A groove lined with aromatic and aliphatic side chains, and rimmed by polar loops, poses a double problem: a binder must cover greasy surface while satisfying the hydrogen-bonding groups beside it. Here the site belongs to a peptidyl-prolyl cis-trans isomerase from Bacteroidota, and the binder is a nanobody.

Target sequence: MKKLLGLLSLVSISFVSFAQTQAEKDDAILQKYFAEHKIKATKTPSGLYYVINQKGSGDNAKAGQNVTVNYTGKLLDGKPFDSNVDPQFNHVQPFSFTLGNHQVISGWDEGIAHYNKGAKGTLYVPSTLGYGPQARGPLPANAIMIFDVELVDAK

Starting nanobody: QVQLVESGGGLVQAGDSLRLACAASGIISSLLGMGWFRQAPGKEREYIARINVSDGATYYADSVKGRYTISRDNAKNTAYLQMNSLKPEDTANYYCAAFKPSDGSYFPKLTIYWGQGTQVTVSS

Predicted complex (target, then binder):
Amino acid sequence: MKKLLGLLSLVSISFVSFAQTQAEKDDAILQKYFAEHKIKATKTPSGLYYVINQKGSGDNAKAGQNVTVNYTGKLLDGKPFDSNVDPQFNHVQPFSFTLGNHQVISGWDEGIAHYNKGAKGTLYVPSTLGYGPQARGPLPANAIMIFDVELVDAK
Amino acid sequence: QVQLVESGGGLVQAGDSLRLACAASGIISSLLGMGWFRQAPGKEREYIARINVSDGATYYADSVKGRYTISRDNAKNTAYLQMNSLKPEDTANYYCAAFKPSDGSYFPKLTIYWGQGTQVTVSS
């Protein structure tokens, strides 16, 4: 009888505590945010989330194309930090880049490819697909970013 | 500002392996990643591979998937490109790249710093 109790004591051996990765922490925050705001977003294998708010036309943008994007970037509290459509940021003008060529943060190179010409959507970018642990201006370390985007053109 | 010094290029035979190295120096504390691009004569510069500084995640262009491996020595701030099963089509000038947040007004934008390139020539 005591041998079986000793075996049960060994079952209580300490489990190795798994520290969450930053990607896992960001995902947990985003899941809570989506539940609170009743958002249905599509998760990709990278941990990016996106919503297609309005479909455009034609094929989705592809790597190698020159894309033109209107955007507003904001934090989870809704505070904007950048926009090329809001005059307060002093650059209401086209923003263009070669998609999939690492000219933008990873969340954009992946995320913009889910939209076709004229589409409007929202990208929910975990910090690992943005600036990571580095704070940048109004963005804290490990910032999760929201981008309301419009794909104006895809060459 | 970031300085990149590539090494390891040269002339090899089809089927050979070659390892490129790229040492990063300068203001590298905000570096998001390092990568490799290549440019064959008369062609545009093409993306090959990237490794993230913060989590070590790797990404590859389809043209090299399964044949090339990118890695990084964090202590030396050096990225490596292992190129296996080389083909004459892999002949190009290979450029190291470093990715930092842009100092400009567009937050999504990155600044790419480039090395001077190292020539890889694969003969049949």

Numbering is sequential along each chain, with no antibody scheme. All structures are computed, and each effect comes from comparing predicted interfaces, not from measurement. Substitutions are always in the binder.

## Candidate 1

Q: What does D103->E/S105->I/L110->S, all in CDR3, do to the starting design?

A: Predicted binding is reduced. Binder L110 lay against target Q103, V104 and I105; serine adds hydrogen bonds to the target backbone but keeps side-chain packing only with V104. Binder position 105 loses its backbone hydrogen bond to target H91, while 103 makes no lasting contact either way. Lost hydrophobic cover may be the cost.

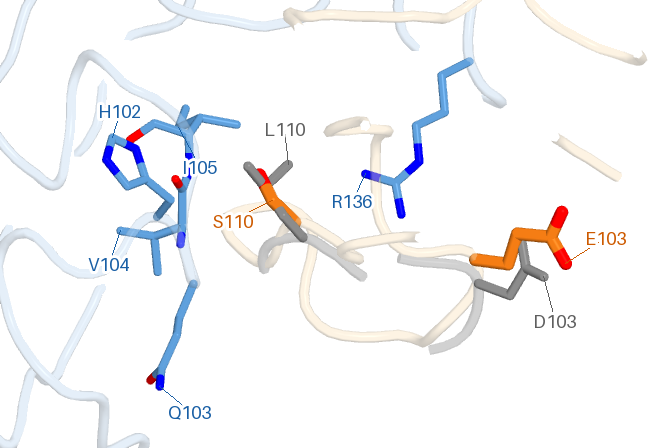
L110->S and D103->E beside target H102 to I105 and R136, with old side chains gray, new ones orange and target residues blue. Each close-up shows one of several predicted models, with close polar atoms joined by dashes; only those that persist from model to model count as bonds in the text.

## Candidate 2

Q: How does F99->W/S105->G/L110->P fare?

A: Computed binding goes down sharply, and the complex cannot be modelled reliably. The original residues met target H102, H91 and Q103 to I105, respectively. Proline lacks an amide hydrogen and could disrupt the backbone pairing with target Q103, though no substitution is isolated.

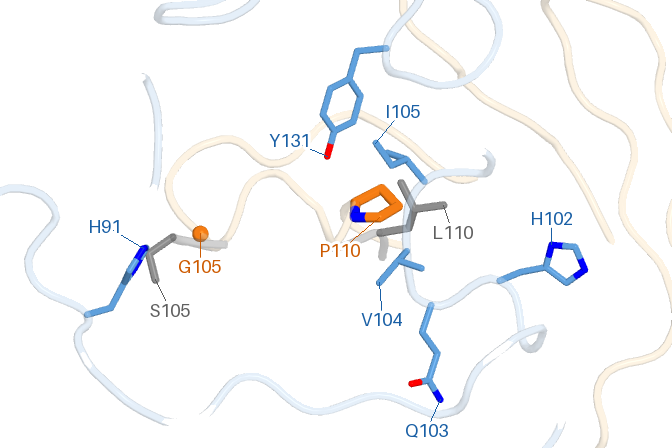
L110->P and S105->G near target H91, Q103, V104 and I105.

## Candidate 3

Q: What follows from S54->I/P108->M?

A: This is expected to be a stronger binder, and becomes the best design so far. In CDR3, methionine keeps proline's contacts with target Y71, W108 and F147 and its backbone bond to I105, while adding packing with F95, V104 and I105. In CDR2, residue 54 shifts from target P133 to T128 and G132. Fuller hydrophobic contact at either place could explain the gain.

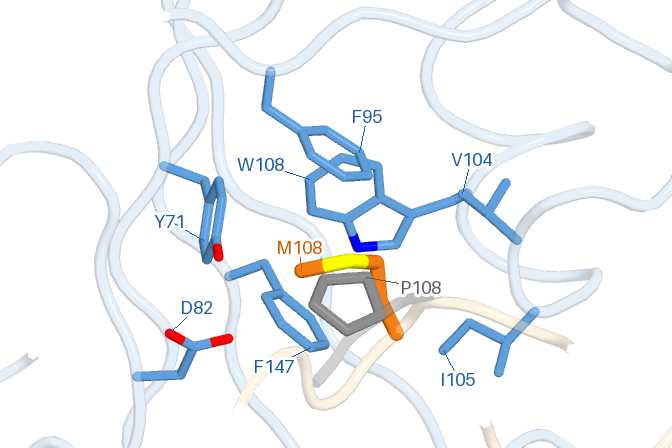
P108->M among target Y71, F95, V104, I105, W108 and F147.

## Candidate 4

Q: What about N52->R/S105->Y/L110->P?

A: It is a far poorer predicted binder, with no dependable placement on the target. Binder N52 had hydrogen-bonded to the backbone of target T128, and S105 to target H91. Both replacements are bulkier, but the recurring proline at 110 is also a suspect.

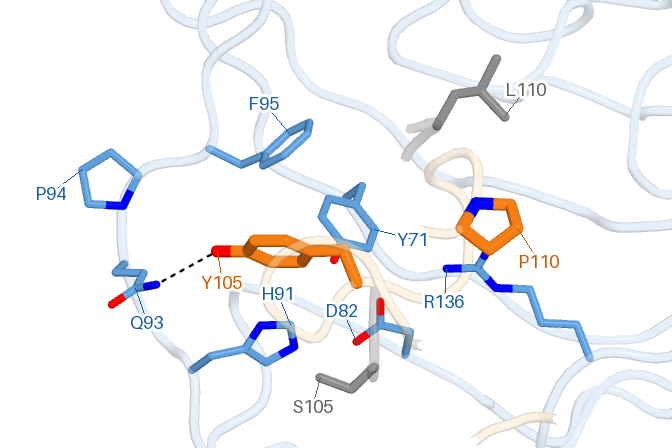
S105->Y and L110->P, with target D82, H91, Q93 and F95.

## Candidate 5

Q: How does Y59->F/Y106->N compare with the best design so far?

A: Computed binding goes down. Binder Y106 rested against target H91 and F95 and hydrogen-bonded to Q93. Asparagine keeps F95 and bonds to target Y71, but gives up H91 and Q93. Binder position 59 stays clear of the target, so the missing ring is the likelier cause.

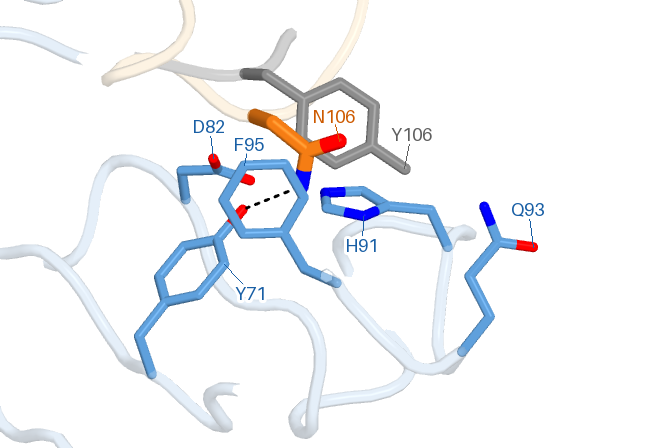
Y106->N beside target Y71, H91, Q93 and F95.

## Candidate 6

Q: What happens with L110->G alone?

A: Predicted binding is greatly reduced, leaving no trustworthy model of the complex. Glycine removes the side chain that covered target Q103, V104 and I105, and its flexibility may also loosen the backbone pairing with Q103.

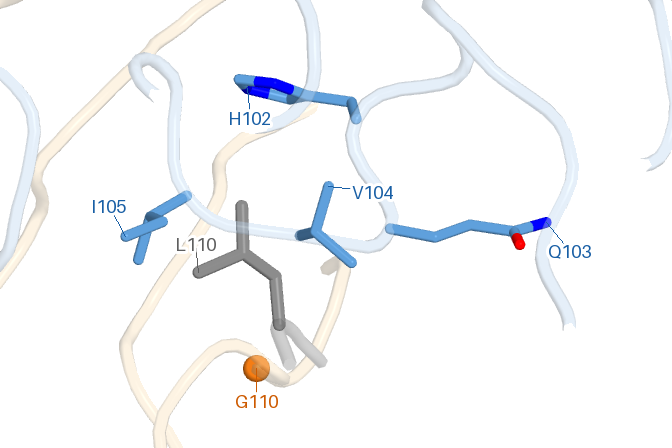
L110->G opposite target H102, Q103, V104 and I105.

## Candidate 7

Q: And the combination Y106->N/L110->G?

A: This is expected to be a much weaker binder. Binder G110 has no persistent contact, even through its backbone, and N106 retains only target H91. The outcome fits the effect of glycine alone.

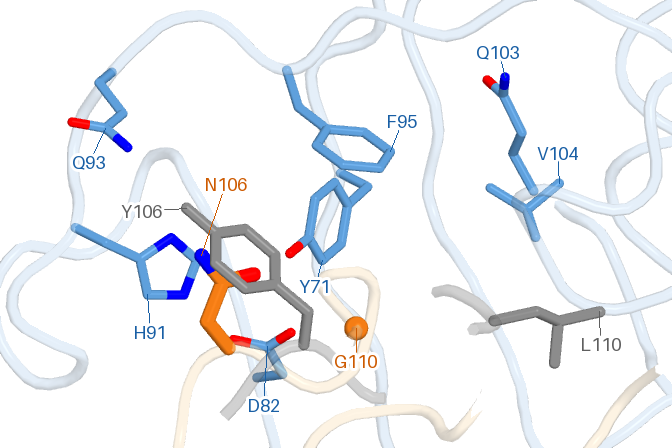
Y106->N and L110->G, with target H91, Q93, F95, Q103 and V104.

## Candidate 8

Q: What comes of L32->Y/Y59->S/M108->F?

A: The result is a poorer predicted binder. In CDR1, residue 32 leaves target Y131 for I105 and hydrogen bonds to S106 and L129. Binder F108 keeps methionine's partners, and 59 remains out of contact. Elsewhere, binder F107 loses target Y131 and Y106 loses Q93, perhaps because the new rings displace the loop.

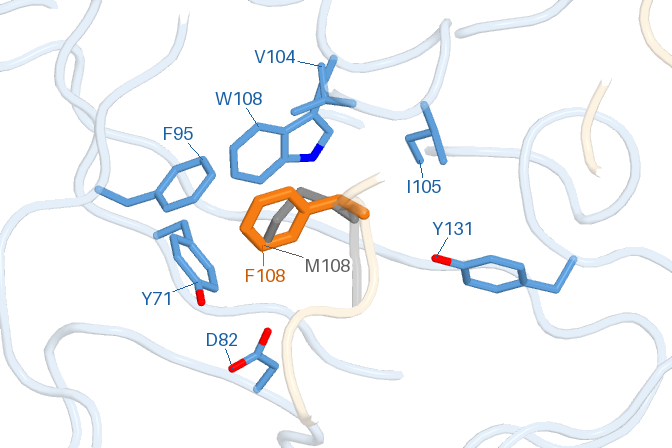
M108->F among target Y71, F95, V104, I105 and W108.

## Candidate 9

Q: Where does F107->L/I112->Y lead?

A: Computed binding goes down steeply, and the nanobody's position becomes uncertain. Binder F107 sat among target F81, D82, Y131, R136, P138 and L139, a pocket that leucine may underfill. However, tyrosine could also crowd target H102, which binder I112 touched.

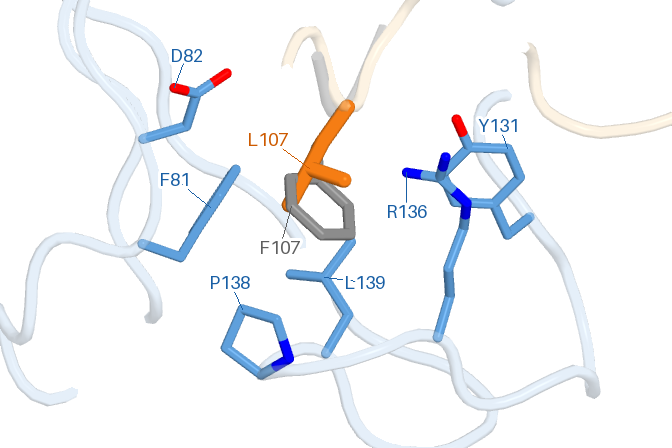
F107->L among target F81, D82, Y131, R136, P138 and L139.

## Candidate 10

Q: What is the effect of Y59->L/Y106->D/I112->L?

A: Predicted binding is strongly reduced. Binder D106 hydrogen-bonds to target Y71 and H91, but abandons F95 and brings negative charge close to target D82. Binder L112 still meets target H102 and 59 meets nothing, pointing to repulsion and lost ring packing as likely causes.

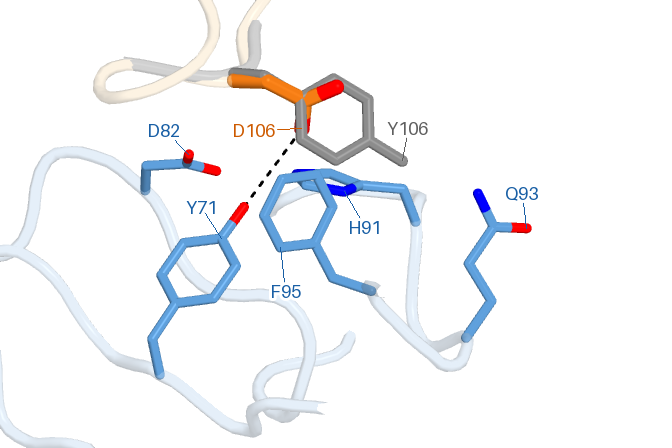
Y106->D near target Y71, D82, H91 and F95.

## Candidate 11

Q: How does S29->T/L32->M/L110->F turn out?

A: It is expected to be a weaker binder. Binder 29 still grazes target Q134, and 32 still meets Y131. Phenylalanine at 110 adds target H102 and Y131, yet binder N52 and I54 both lose target T128. The larger ring may shift the nanobody, although the contacts do not settle this.

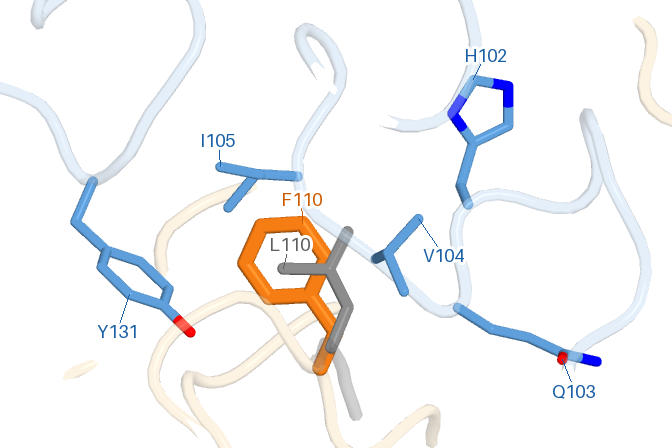
L110->F against target H102 to I105 and Y131.

## Candidate 12

Q: What does M108->L do by itself?

A: Computed binding goes down. Leucine keeps most of methionine's partners and gains a backbone bond to target Y131, but no longer reaches target F147. A longer, unbranched chain probably fits this pocket better.

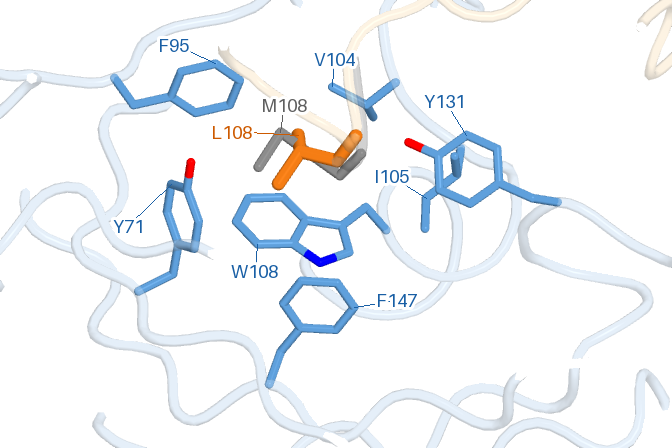
M108->L among target Y71, F95, W108 and F147.

## Candidate 13

Q: And F99->W by itself?

A: Predicted binding is improved, making this the best design so far. Both rings lie against target H102, but tryptophan offers a broader face. Its neighbours adjust: binder Y47 and L110 gain contact with target H102, while binder F37 and I112 lose theirs and R50 loses its hydrogen bond. A substitution from the unfavourable candidate 2 thus helps when made alone on this later design.

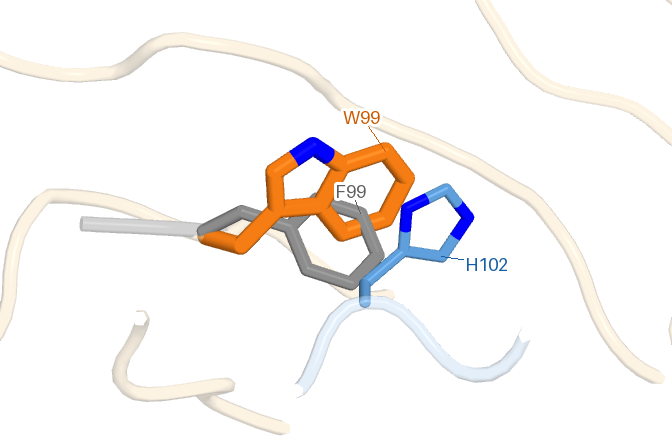
F99->W beside target H102.

## Candidate 14

Q: What results from I54->V/D55->S/S102->G?

A: This is a much poorer predicted binder. Valine at 54 keeps target T128 and P133 but misses G132, and 55 loses its faint contact with T128. Binder G102 retains the backbone bond to target R136. These modest differences hardly explain so large a drop.

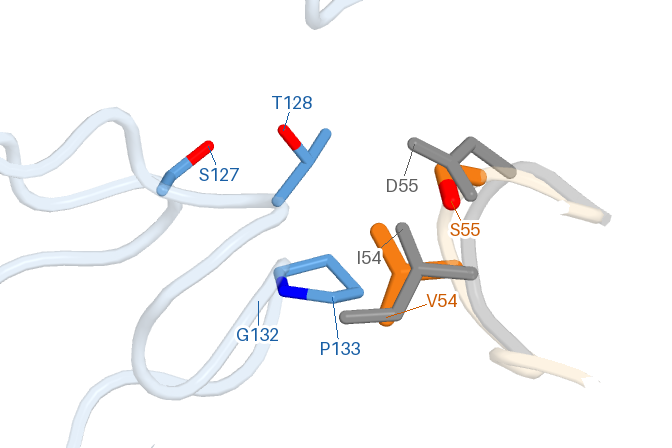
I54->V and D55->S near target T128, G132 and P133.

## Candidate 15

Q: What does L32->M/M108->A/L110->F bring?

A: Computed binding goes down a long way. Binder positions 32 and 110 keep their partners. Alanine at 108 preserves the backbone bonds, but its side chain reaches only target W108. The largely emptied pocket is the probable main cost.

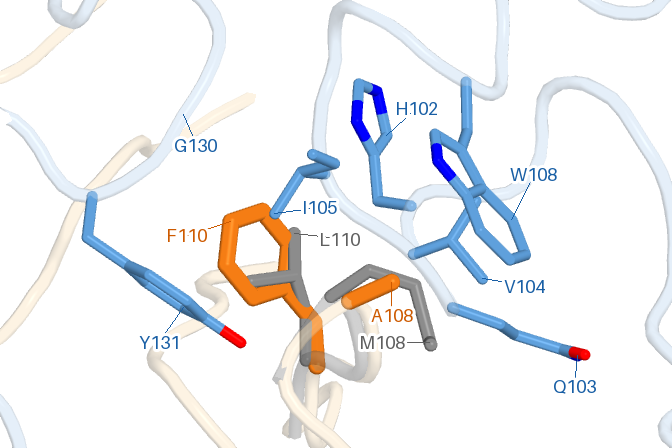
M108->A and L110->F, with target V104, I105, W108 and Y131.

## Candidate 16

Q: How does R50->E/S105->G/L110->I compare?

A: It is a better predicted binder and is carried forward. In CDR2, glutamate hydrogen-bonds to target H102, which arginine now merely leaned against; a carboxylate is a good acceptor for histidine. Binder G105 gives up serine's bond to target H91. Binder I110 loses target Y131 but still covers H102 to I105 and pairs with Q103. No substitution can be credited separately.

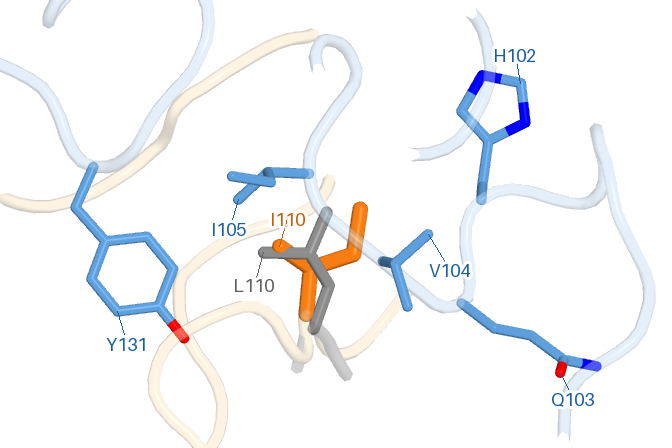
L110->I against target H102, Q103, V104 and I105.

## What the target wants

Candidate 16 is the best overall, carrying R50->E/S54->I/F99->W/S105->G/P108->M/L110->I. Its interface is confidently modelled, and it is expected to be a far stronger binder than the start.

Final nanobody: QVQLVESGGGLVQAGDSLRLACAASGIISSLLGMGWFRQAPGKEREYIAEINVIDGATYYADSVKGRYTISRDNAKNTAYLQMNSLKPEDTANYYCAAWKPSDGGYFMKITIYWGQGTQVTVSS

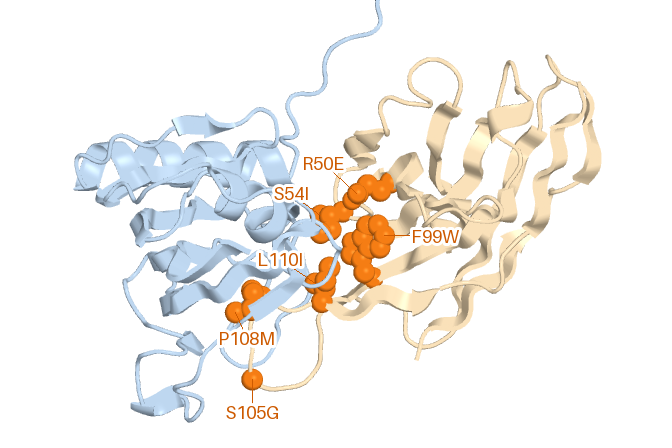
The final complex, with the target pale blue, the binder pale orange and side chains that differ from the start as orange spheres.

The predictions favor an interface carried by CDR3. Binder 108 suits a long, flexible hydrophobe, methionine, reaching target F147. Binder 110 suits leucine or isoleucine over target Q103 to I105, with its backbone pairing intact. Aromatic rings appear useful at binder 106, against target H91 and F95, and at 107, near target F81 and Y131. Target H102 favors tryptophan at binder 99. Glutamate at binder 50 and isoleucine at 54 belong to improved designs, though neither was tested alone.

The clearest things to avoid are glycine at binder 110 and leucine at 108. Combined substitutions also argue against proline, serine or phenylalanine at 110, alanine at 108, and small polar residues at 106, especially an acid beside target D82.